# Mutating a minibinder against a SUF system NifU family protein

The target was a SUF system NifU family Fe-S cluster assembly protein from Spirochaetota.

Target sequence: MQFDDLYKEIIQDHYRHPRNKQALSDKDQGAVLDNPSCGDRVALKIVWDEEERISSISFDGEGCSISMASASMMTELLSGKTREEALATALEIHKVFRGEEPGENLEPFGDIVSLQGLVQYPVRLKCATLAWQTLDLLLNKEKL

Starting binder sequence: PPSLYSIHKKIKAAIGNLKKLKEVRDIFIDYVKRAGASEETIDFFFNLFEALGVSKEESYRKLQ

Folding the sequences together gives this model.
Amino acid sequence: MQFDDLYKEIIQDHYRHPRNKQALSDKDQGAVLDNPSCGDRVALKIVWDEEERISSISFDGEGCSISMASASMMTELLSGKTREEALATALEIHKVFRGEEPGENLEPFGDIVSLQGLVQYPVRLKCATLAWQTLDLLLNKEKL
Amino acid sequence: PPSLYSIHKKIKAAIGNLKKLKEVRDIFIDYVKRAGASEETIDFFFNLFEALGVSKEESYRKLQ
Repeated sequence: MQFDDLYKEIIQDHYRHPRNKQALSDKDQGAVLDNPSCGDRVALKIVWDEEERISSISFDGEGCSISMASASMMTELLSGKTREEALATALEIHKVFRGEEPGENLEPFGDIVSLQGLVQYPVRLKCATLAWQTLDLLLNKEKL
Repeated sequence: PPSLYSIHKKIKAAIGNLKKLKEVRDIFIDYVKRAGASEETIDFFFNLFEALGVSKEESYRKLQ
């Protein structure tokens, strides 16, 4: 299908040229999770501005192309959003990844739509989900 | 802000309109300058634009 080539190119681009990836010290990491199934690790840091919007969001980590591309896509999407907007976005993405909503519901969420085919592949899906689970941990931890 | 997916949608919507295609090519170039992209992705998109009538040579020149 026509979209398969585009989606593959988008995923590879985010892997080869990740957005907002930087080394994060243990003190700078807001949250970190790993995924033993893929051997992946994602750490996140958010800096909030005076209006409680994400001034910057960055990730560090190691893993397969899917987990790293997913983190890159997430940071690109979430820059400038409020906590509430980021949580609402994560909820919708998790519904799709759990198979509760169709993959086309990812269309409003930028390059994340390229991951919609992974719902059929549970191991690959865990790789795509890791960044979003790390986000959930970070955002809920900061509320406490 | 634009994403690679949204830029591709704009390309599809502009097929048959060279003026609009050049505008979308410029949007893509601005995205690359701000967010970056791999060389393979830049060539992928410039090949799409060229197939629709937008000079690949001109596109690379504008990227510089």

All structures and outcomes here were predicted by computer, and none was verified by experiment.

## Trial 1: Lys12 to Ile, Phe45 to Met

With isoleucine in place of Lys12 and methionine in place of Phe45, the binder's computed binding went down sharply. Ile12 only grazed target Met1, while Met45 lost the phenylalanine's light contact with target Leu6. These small shifts did not explain so large a drop.

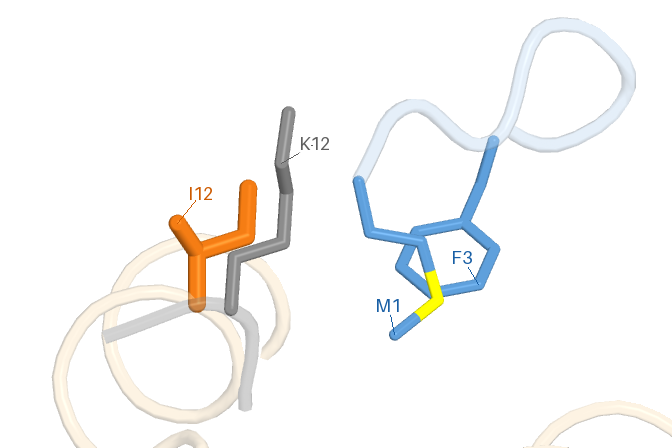
Isoleucine (orange) in place of binder Lys12 (gray), with target Met1 and Phe3 (blue). Dashes in these pictures mark polar contacts in a single prediction; a bond that most other predictions lack is treated as absent in the text.

## Trial 2: Leu4 to Asn, Tyr5 to Ser

A binder with asparagine in place of Leu4 and serine in place of Tyr5 was predicted to bind far worse than the start. It could not be placed reliably on the target. Leu4 had rested against target Ile10 and Asp13, and Tyr5 against target Tyr7, Glu107 and Val113. Small polar side chains probably covered this partly hydrophobic surface poorly.

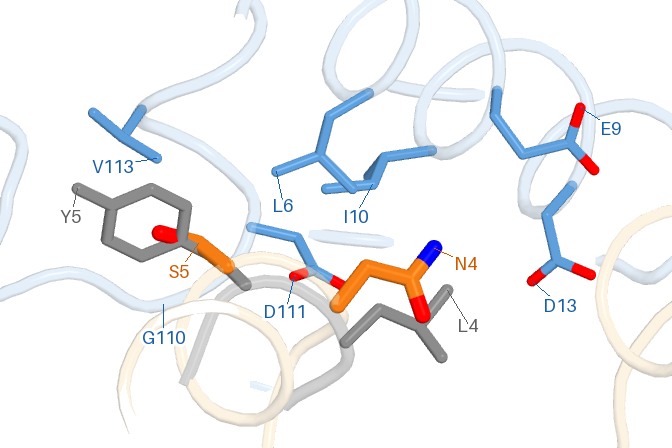
Asparagine and serine in place of binder Leu4 and Tyr5, overlaid on the earlier pose, with target Ile10, Asp111 and Val113.

## Trial 3: Tyr5 to Phe, His8 to Phe

Phenylalanine in place of both Tyr5 and His8 left computed binding about level, and the starting design was retained. Phe5 preserved the tyrosine's packing and reached target Leu6, but lost the hydrogen bond to target Glu107. Phe8 extended the histidine's contact with target Leu6 to Met1 and Phe3. The broader nonpolar contact brought no net gain.

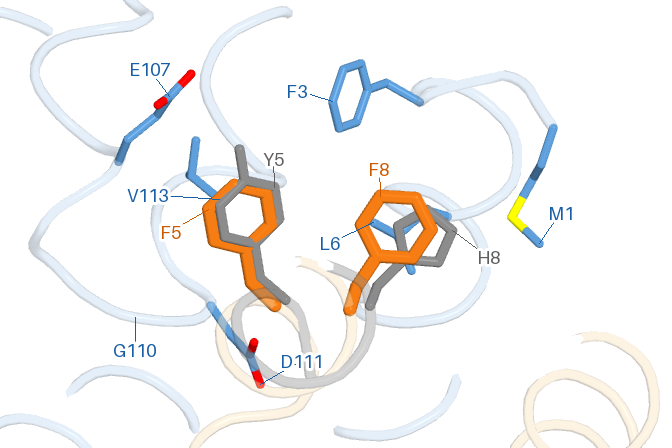
Phenylalanine in place of binder Tyr5 and His8, with target Met1, Phe3, Leu6 and Glu107.

## Trial 4: Ser3 to Tyr, Ala35 to Leu

With tyrosine in place of Ser3 and leucine in place of Ala35, the binder badly underperformed the start in silico. Its position became uncertain. Ser3 had lain against target Gly110, and Ala35 had brushed target His17, Arg19 and Glu76; either site may have lacked room for more bulk.

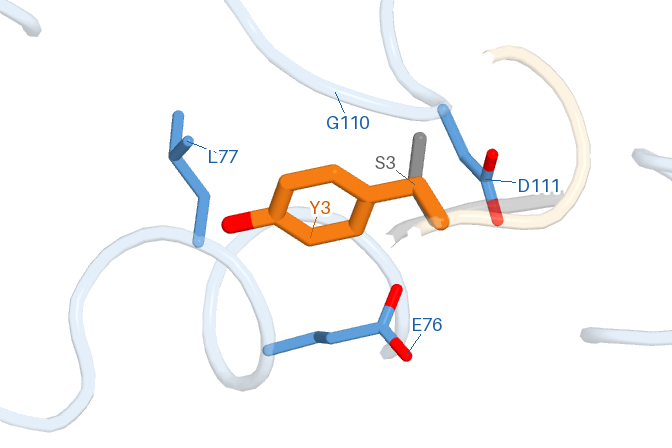
Tyrosine in place of binder Ser3, with target Glu76, Gly110 and Asp111.

## Trial 5: Tyr31 to Arg

Arginine in place of Tyr31 sent computed binding far down. No dependable complex emerged. From the binder's second helix, the tyrosine had hydrogen bonded to target Arg19 and Glu76 and leaned on the latter. Arginine might have paired with the glutamate, but losing the ring and bringing positive charge near Arg19 plausibly cost more.

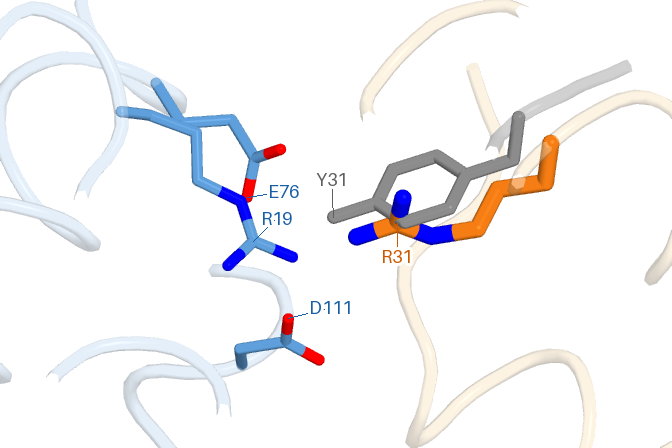
Arginine in place of binder Tyr31, with target Arg19 and Glu76.

## Trial 6: Leu4 to Phe, Tyr31 to Trp

Given phenylalanine in place of Leu4 and tryptophan in place of Tyr31, the design was predicted to bind far worse than the start. Its placement was unreliable. Phenylalanine may have fitted poorly beside target Ile10, and tryptophan lacked the hydroxyl suited to target Arg19 and Glu76, but the effects were not separated.

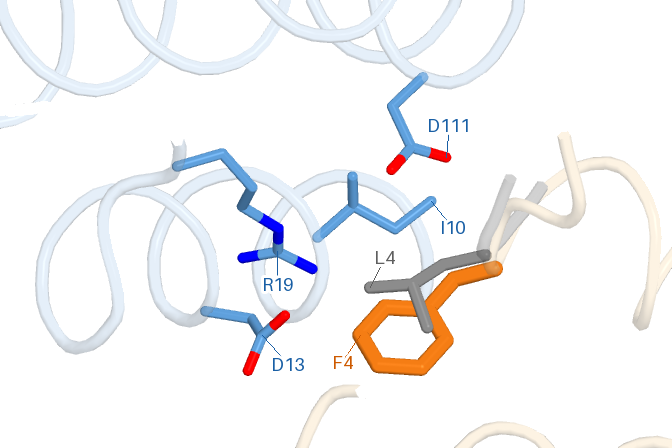
Phenylalanine in place of binder Leu4, with target Ile10, Asp13 and Asp111.

## Trial 7: Ala35 to Glu, Thr41 to Leu

Glutamate in place of Ala35 and leucine in place of Thr41 drove computed binding steeply down. Glu35 put a negative charge close to target Glu76, where repulsion was likely. Leu41 still touched target Glu9 and Asp13, but without the threonine's hydrogen bonds. Elsewhere, binder Leu4 and Tyr31 lost packing against target Asp13 and Glu76 respectively, and binder Gly36 lost its backbone bond to target Arg19. New packing by binder Phe44 and Phe45 did not compensate.

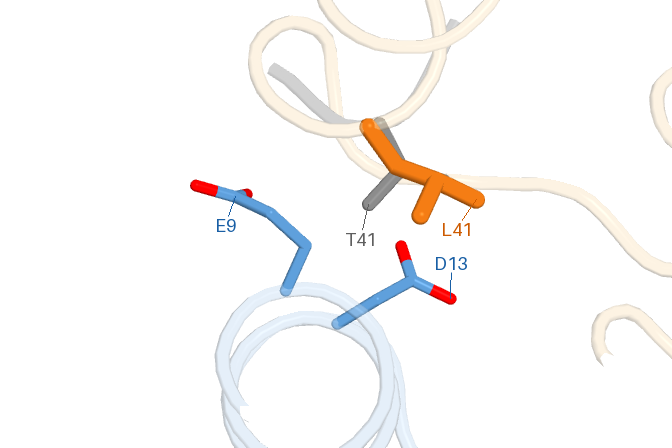
Leucine in place of binder Thr41, with target Glu9 and Asp13.

## Trial 8: Ala37 to Leu, Thr41 to Val

The variant with leucine in place of Ala37 and valine in place of Thr41 greatly underperformed the start in silico. It found no convincing position. Valine, though shaped like threonine, offered no hydroxyl to target Glu9 and Asp13. Leucine may also have crowded the loop where Ala37 had skimmed target Asp13 and His17.

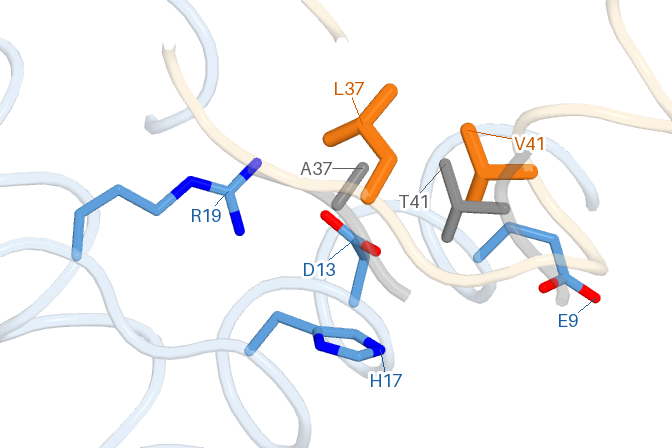
Leucine and valine in place of binder Ala37 and Thr41, with target Glu9, Asp13 and His17.

## Trial 9: Ser3 to His

With histidine in place of Ser3, the binder was predicted to bind far worse than the start. His3 kept the contact with target Gly110 and added packing and a hydrogen bond to target Asp111. The contacts therefore did not account for the loss.

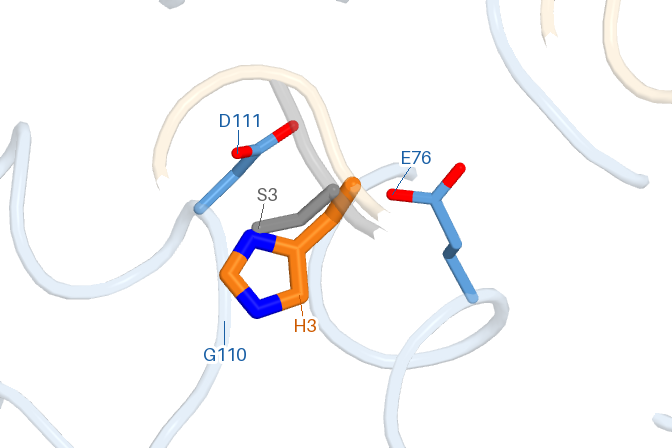
Histidine in place of binder Ser3, with target Gly110 and Asp111.

## Trial 10: Gly36 to Ala, Phe45 to Tyr

Alanine in place of Gly36 and tyrosine in place of Phe45 took computed binding far down. The arrangement of the complex was left in doubt. Gly36 had bonded through its backbone to target Arg19, perhaps using a loop conformation unfavorable for alanine. Alternatively, the tyrosine hydroxyl may have been unwelcome near target Leu6.

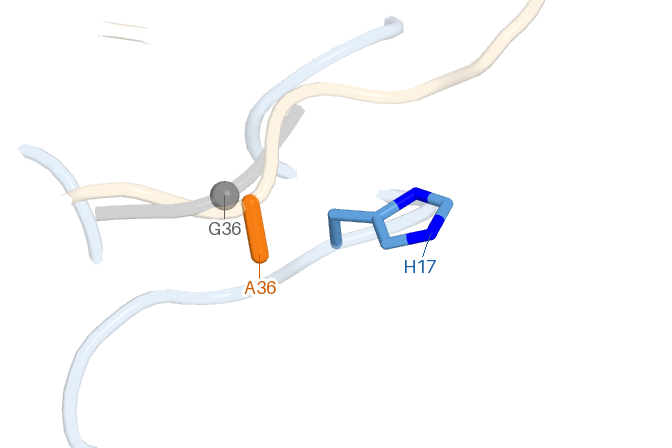
Alanine in place of binder Gly36, with target His17.

## Trial 11: Tyr5 to Phe, Leu48 to Ile

Carrying phenylalanine in place of Tyr5 and isoleucine in place of Leu48, the binder outperformed the start in silico and became the best design so far. Phe5 gave up the hydrogen bond to target Glu107 but still lay against Tyr7, Glu107 and Val113, with its backbone bonded to Asp111. Binder position 48 made no lasting target contact in either form. As in trial 3, the hydroxyl seemed dispensable, but the contacts did not explain the gain, and neither mutation was tested alone.

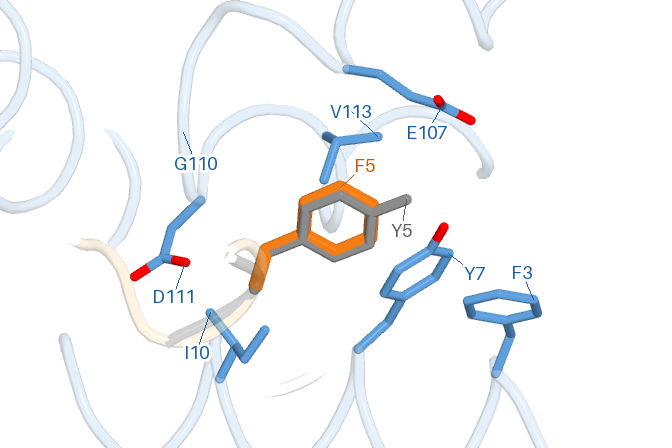
Phenylalanine in place of binder Tyr5, with target Tyr7, Glu107 and Val113.

## Trial 12: Ala35 to Ser

Serine in place of Ala35 made little difference to computed binding relative to the best design so far, and was not kept. Like alanine, it only brushed target His17, Arg19 and Glu76, and its hydroxyl found no steady partner on the target.

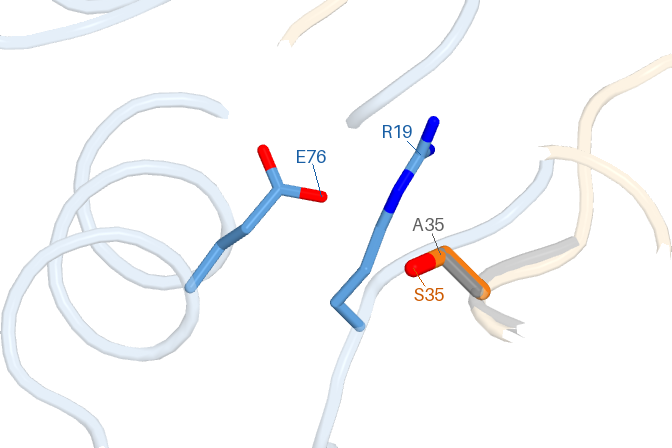
Serine in place of binder Ala35, with target Arg19 and Glu76.

## Trial 13: Glu40 to Ser, Thr41 to Phe

With serine in place of Glu40 and phenylalanine in place of Thr41, computed binding went down heavily. The binder could not be positioned with confidence. Glu40 had made only glancing contact with target Glu9 and Arg16, so the likelier cause was a bulky ring replacing the threonine that had hydrogen bonded to target Glu9 and Asp13.

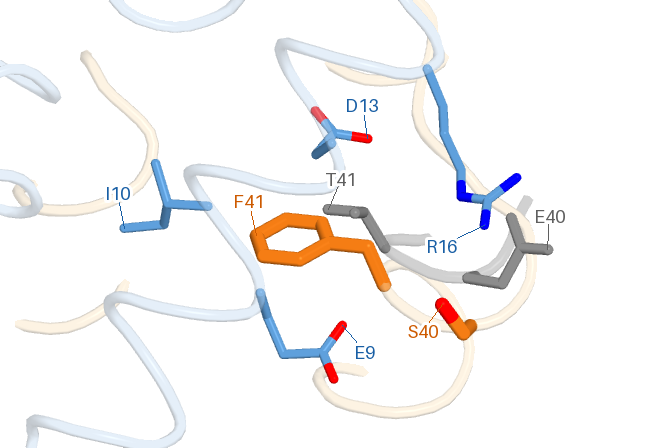
Serine and phenylalanine in place of binder Glu40 and Thr41, with target Glu9, Asp13 and Arg16.

## Trial 14: His8 to Tyr, Phe45 to Leu

Tyrosine in place of His8 and leucine in place of Phe45 gave a variant predicted to bind far worse than the best design so far. Tyr8 reached target Phe3 as well as Leu6, and binder Glu40 settled against target Arg16, but Leu45 lost touch with target Leu6. Since an aromatic replacement for His8 had been tolerated in trial 3, suspicion fell on removing the Phe45 ring, which may also have supported the binder's fold.

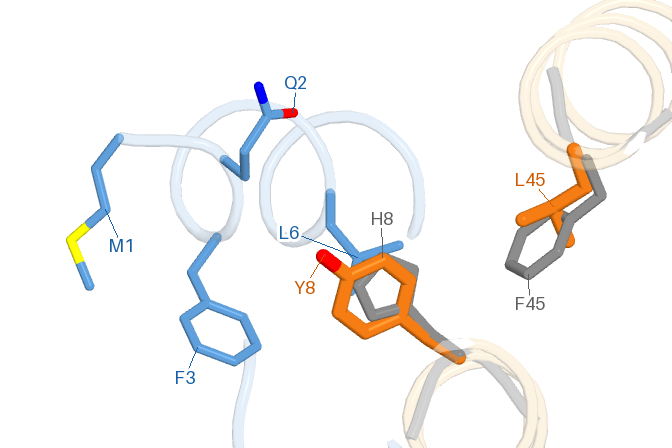
Tyrosine and leucine in place of binder His8 and Phe45, with target Phe3 and Leu6.

## Trial 15: Ile15 to Glu, Glu40 to Gln

With glutamate in place of Ile15 and glutamine in place of Glu40, computed binding went up, and both mutations were carried forward. Where Glu40 had hardly engaged the target, Gln40 hydrogen bonded to target Glu9 and Arg16 and rested against Glu9. A neutral amide, able to donate and accept hydrogen bonds, plausibly suited these opposite charges. Binder position 15 had no steady target contact before or after, though an indirect contribution remained possible.

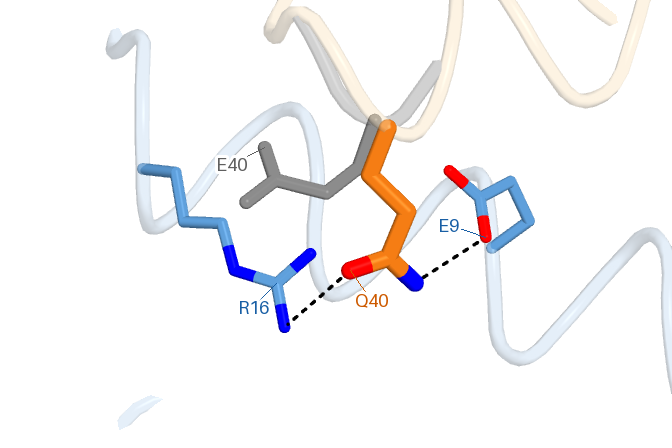
Glutamine in place of binder Glu40, with target Glu9 and Arg16.

## Trial 16: Leu4 to Phe, Phe45 to Asn

A design with phenylalanine in place of Leu4 and asparagine in place of Phe45 severely underperformed the best design so far in silico. As in trial 6, which also included Phe4, no trustworthy placement resulted. The ring may have been too large beside target Ile10, and polar asparagine was probably a poor substitute for Phe45 against target Leu6.

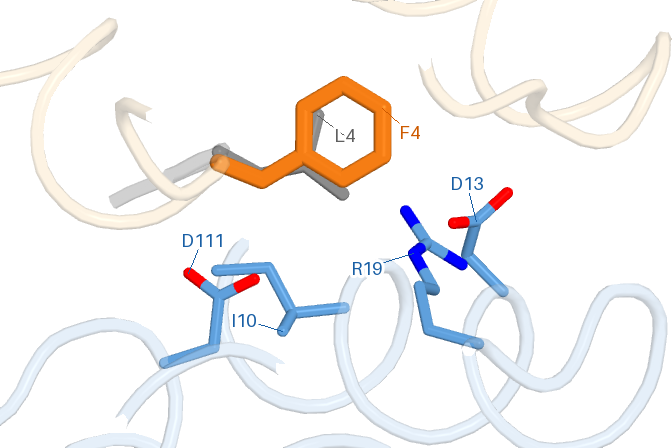
Phenylalanine in place of binder Leu4, overlaid on the earlier pose, with target Ile10, Asp13 and Asp111.

## Trial 17: Lys12 to Leu, Thr41 to Tyr

Leucine in place of Lys12 and tyrosine in place of Thr41 pushed computed binding far down. The binding geometry became uncertain. Lys12 had made no persistent target contact, which pointed toward position 41. Despite its hydroxyl, tyrosine was probably too long to reproduce the threonine's bonds to target Glu9 and Asp13.

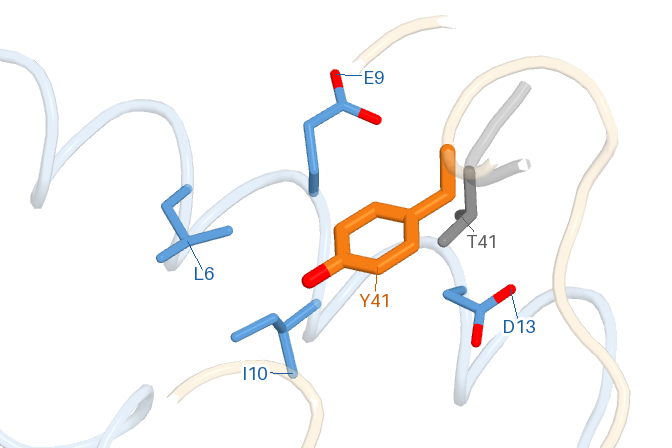
Tyrosine in place of binder Thr41, with target Glu9, Ile10 and Asp13.

## Trial 18: Ala37 to Ser

With serine in place of Ala37, the binder was predicted to bind better than the best design so far, and the mutation was kept. Alanine had merely grazed target Asp13 and His17, whereas serine hydrogen bonded to Asp13. Supplying a donor to the carboxylate with little added bulk apparently outweighed the loss of the hydrogen bond between binder Gln40 and target Glu9.

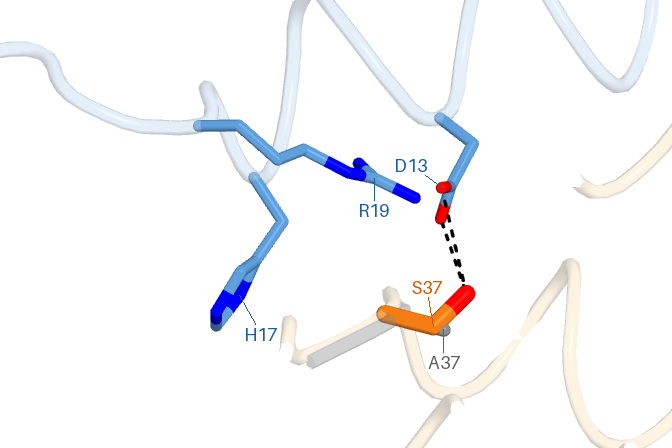
Serine in place of binder Ala37, with target Asp13, His17 and Arg19.

## The final design

The best design overall came from trial 18 and was predicted to bind far better than the start. It carried the new residues Phe5, Glu15, Ser37, Gln40 and Ile48.

Final binder sequence: PPSLFSIHKKIKAAEGNLKKLKEVRDIFIDYVKRAGSSEQTIDFFFNIFEALGVSKEESYRKLQ

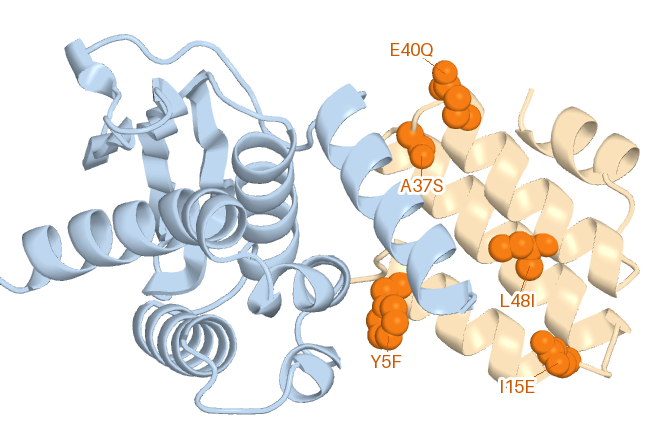
The final complex, with the target pale blue, the binder pale orange and the mutated side chains as orange spheres.

## What the target wanted from a binder

The predictions favored nonpolar packing alongside a compact polar network. In the binder's first helix, Leu4 covered target Ile10 and Phe5 covered target Tyr7 and Val113, while both backbones bonded to target Asp111. Position 5 accepted phenylalanine or tyrosine. Binder His8, Phe44 and Phe45 gathered around target Leu6. Every variant replacing Leu4 or Phe45 fared much worse, although each carried another mutation.

The polar network favored small hydrogen bonding side chains: binder Ser37, Ser38 and Thr41 at target Asp13, with Thr41 also engaging target Glu9. Binder Tyr31 bridged target Arg19 and Glu76, and the backbone of binder Gly36 also held Arg19. Glutamine at binder position 40 accompanied a gain, but was not among the firm contacts of the final interface.

The predictions disfavored histidine at binder position 3 and arginine at 31. Paired mutations also argued against nonpolar or aromatic residues at 41, bulk at 35 to 37, and negative charge near target Glu76. Extra contacts alone did not ensure better computed binding; the only gain traceable to a single mutation came from a small hydroxyl placed beside a target carboxylate.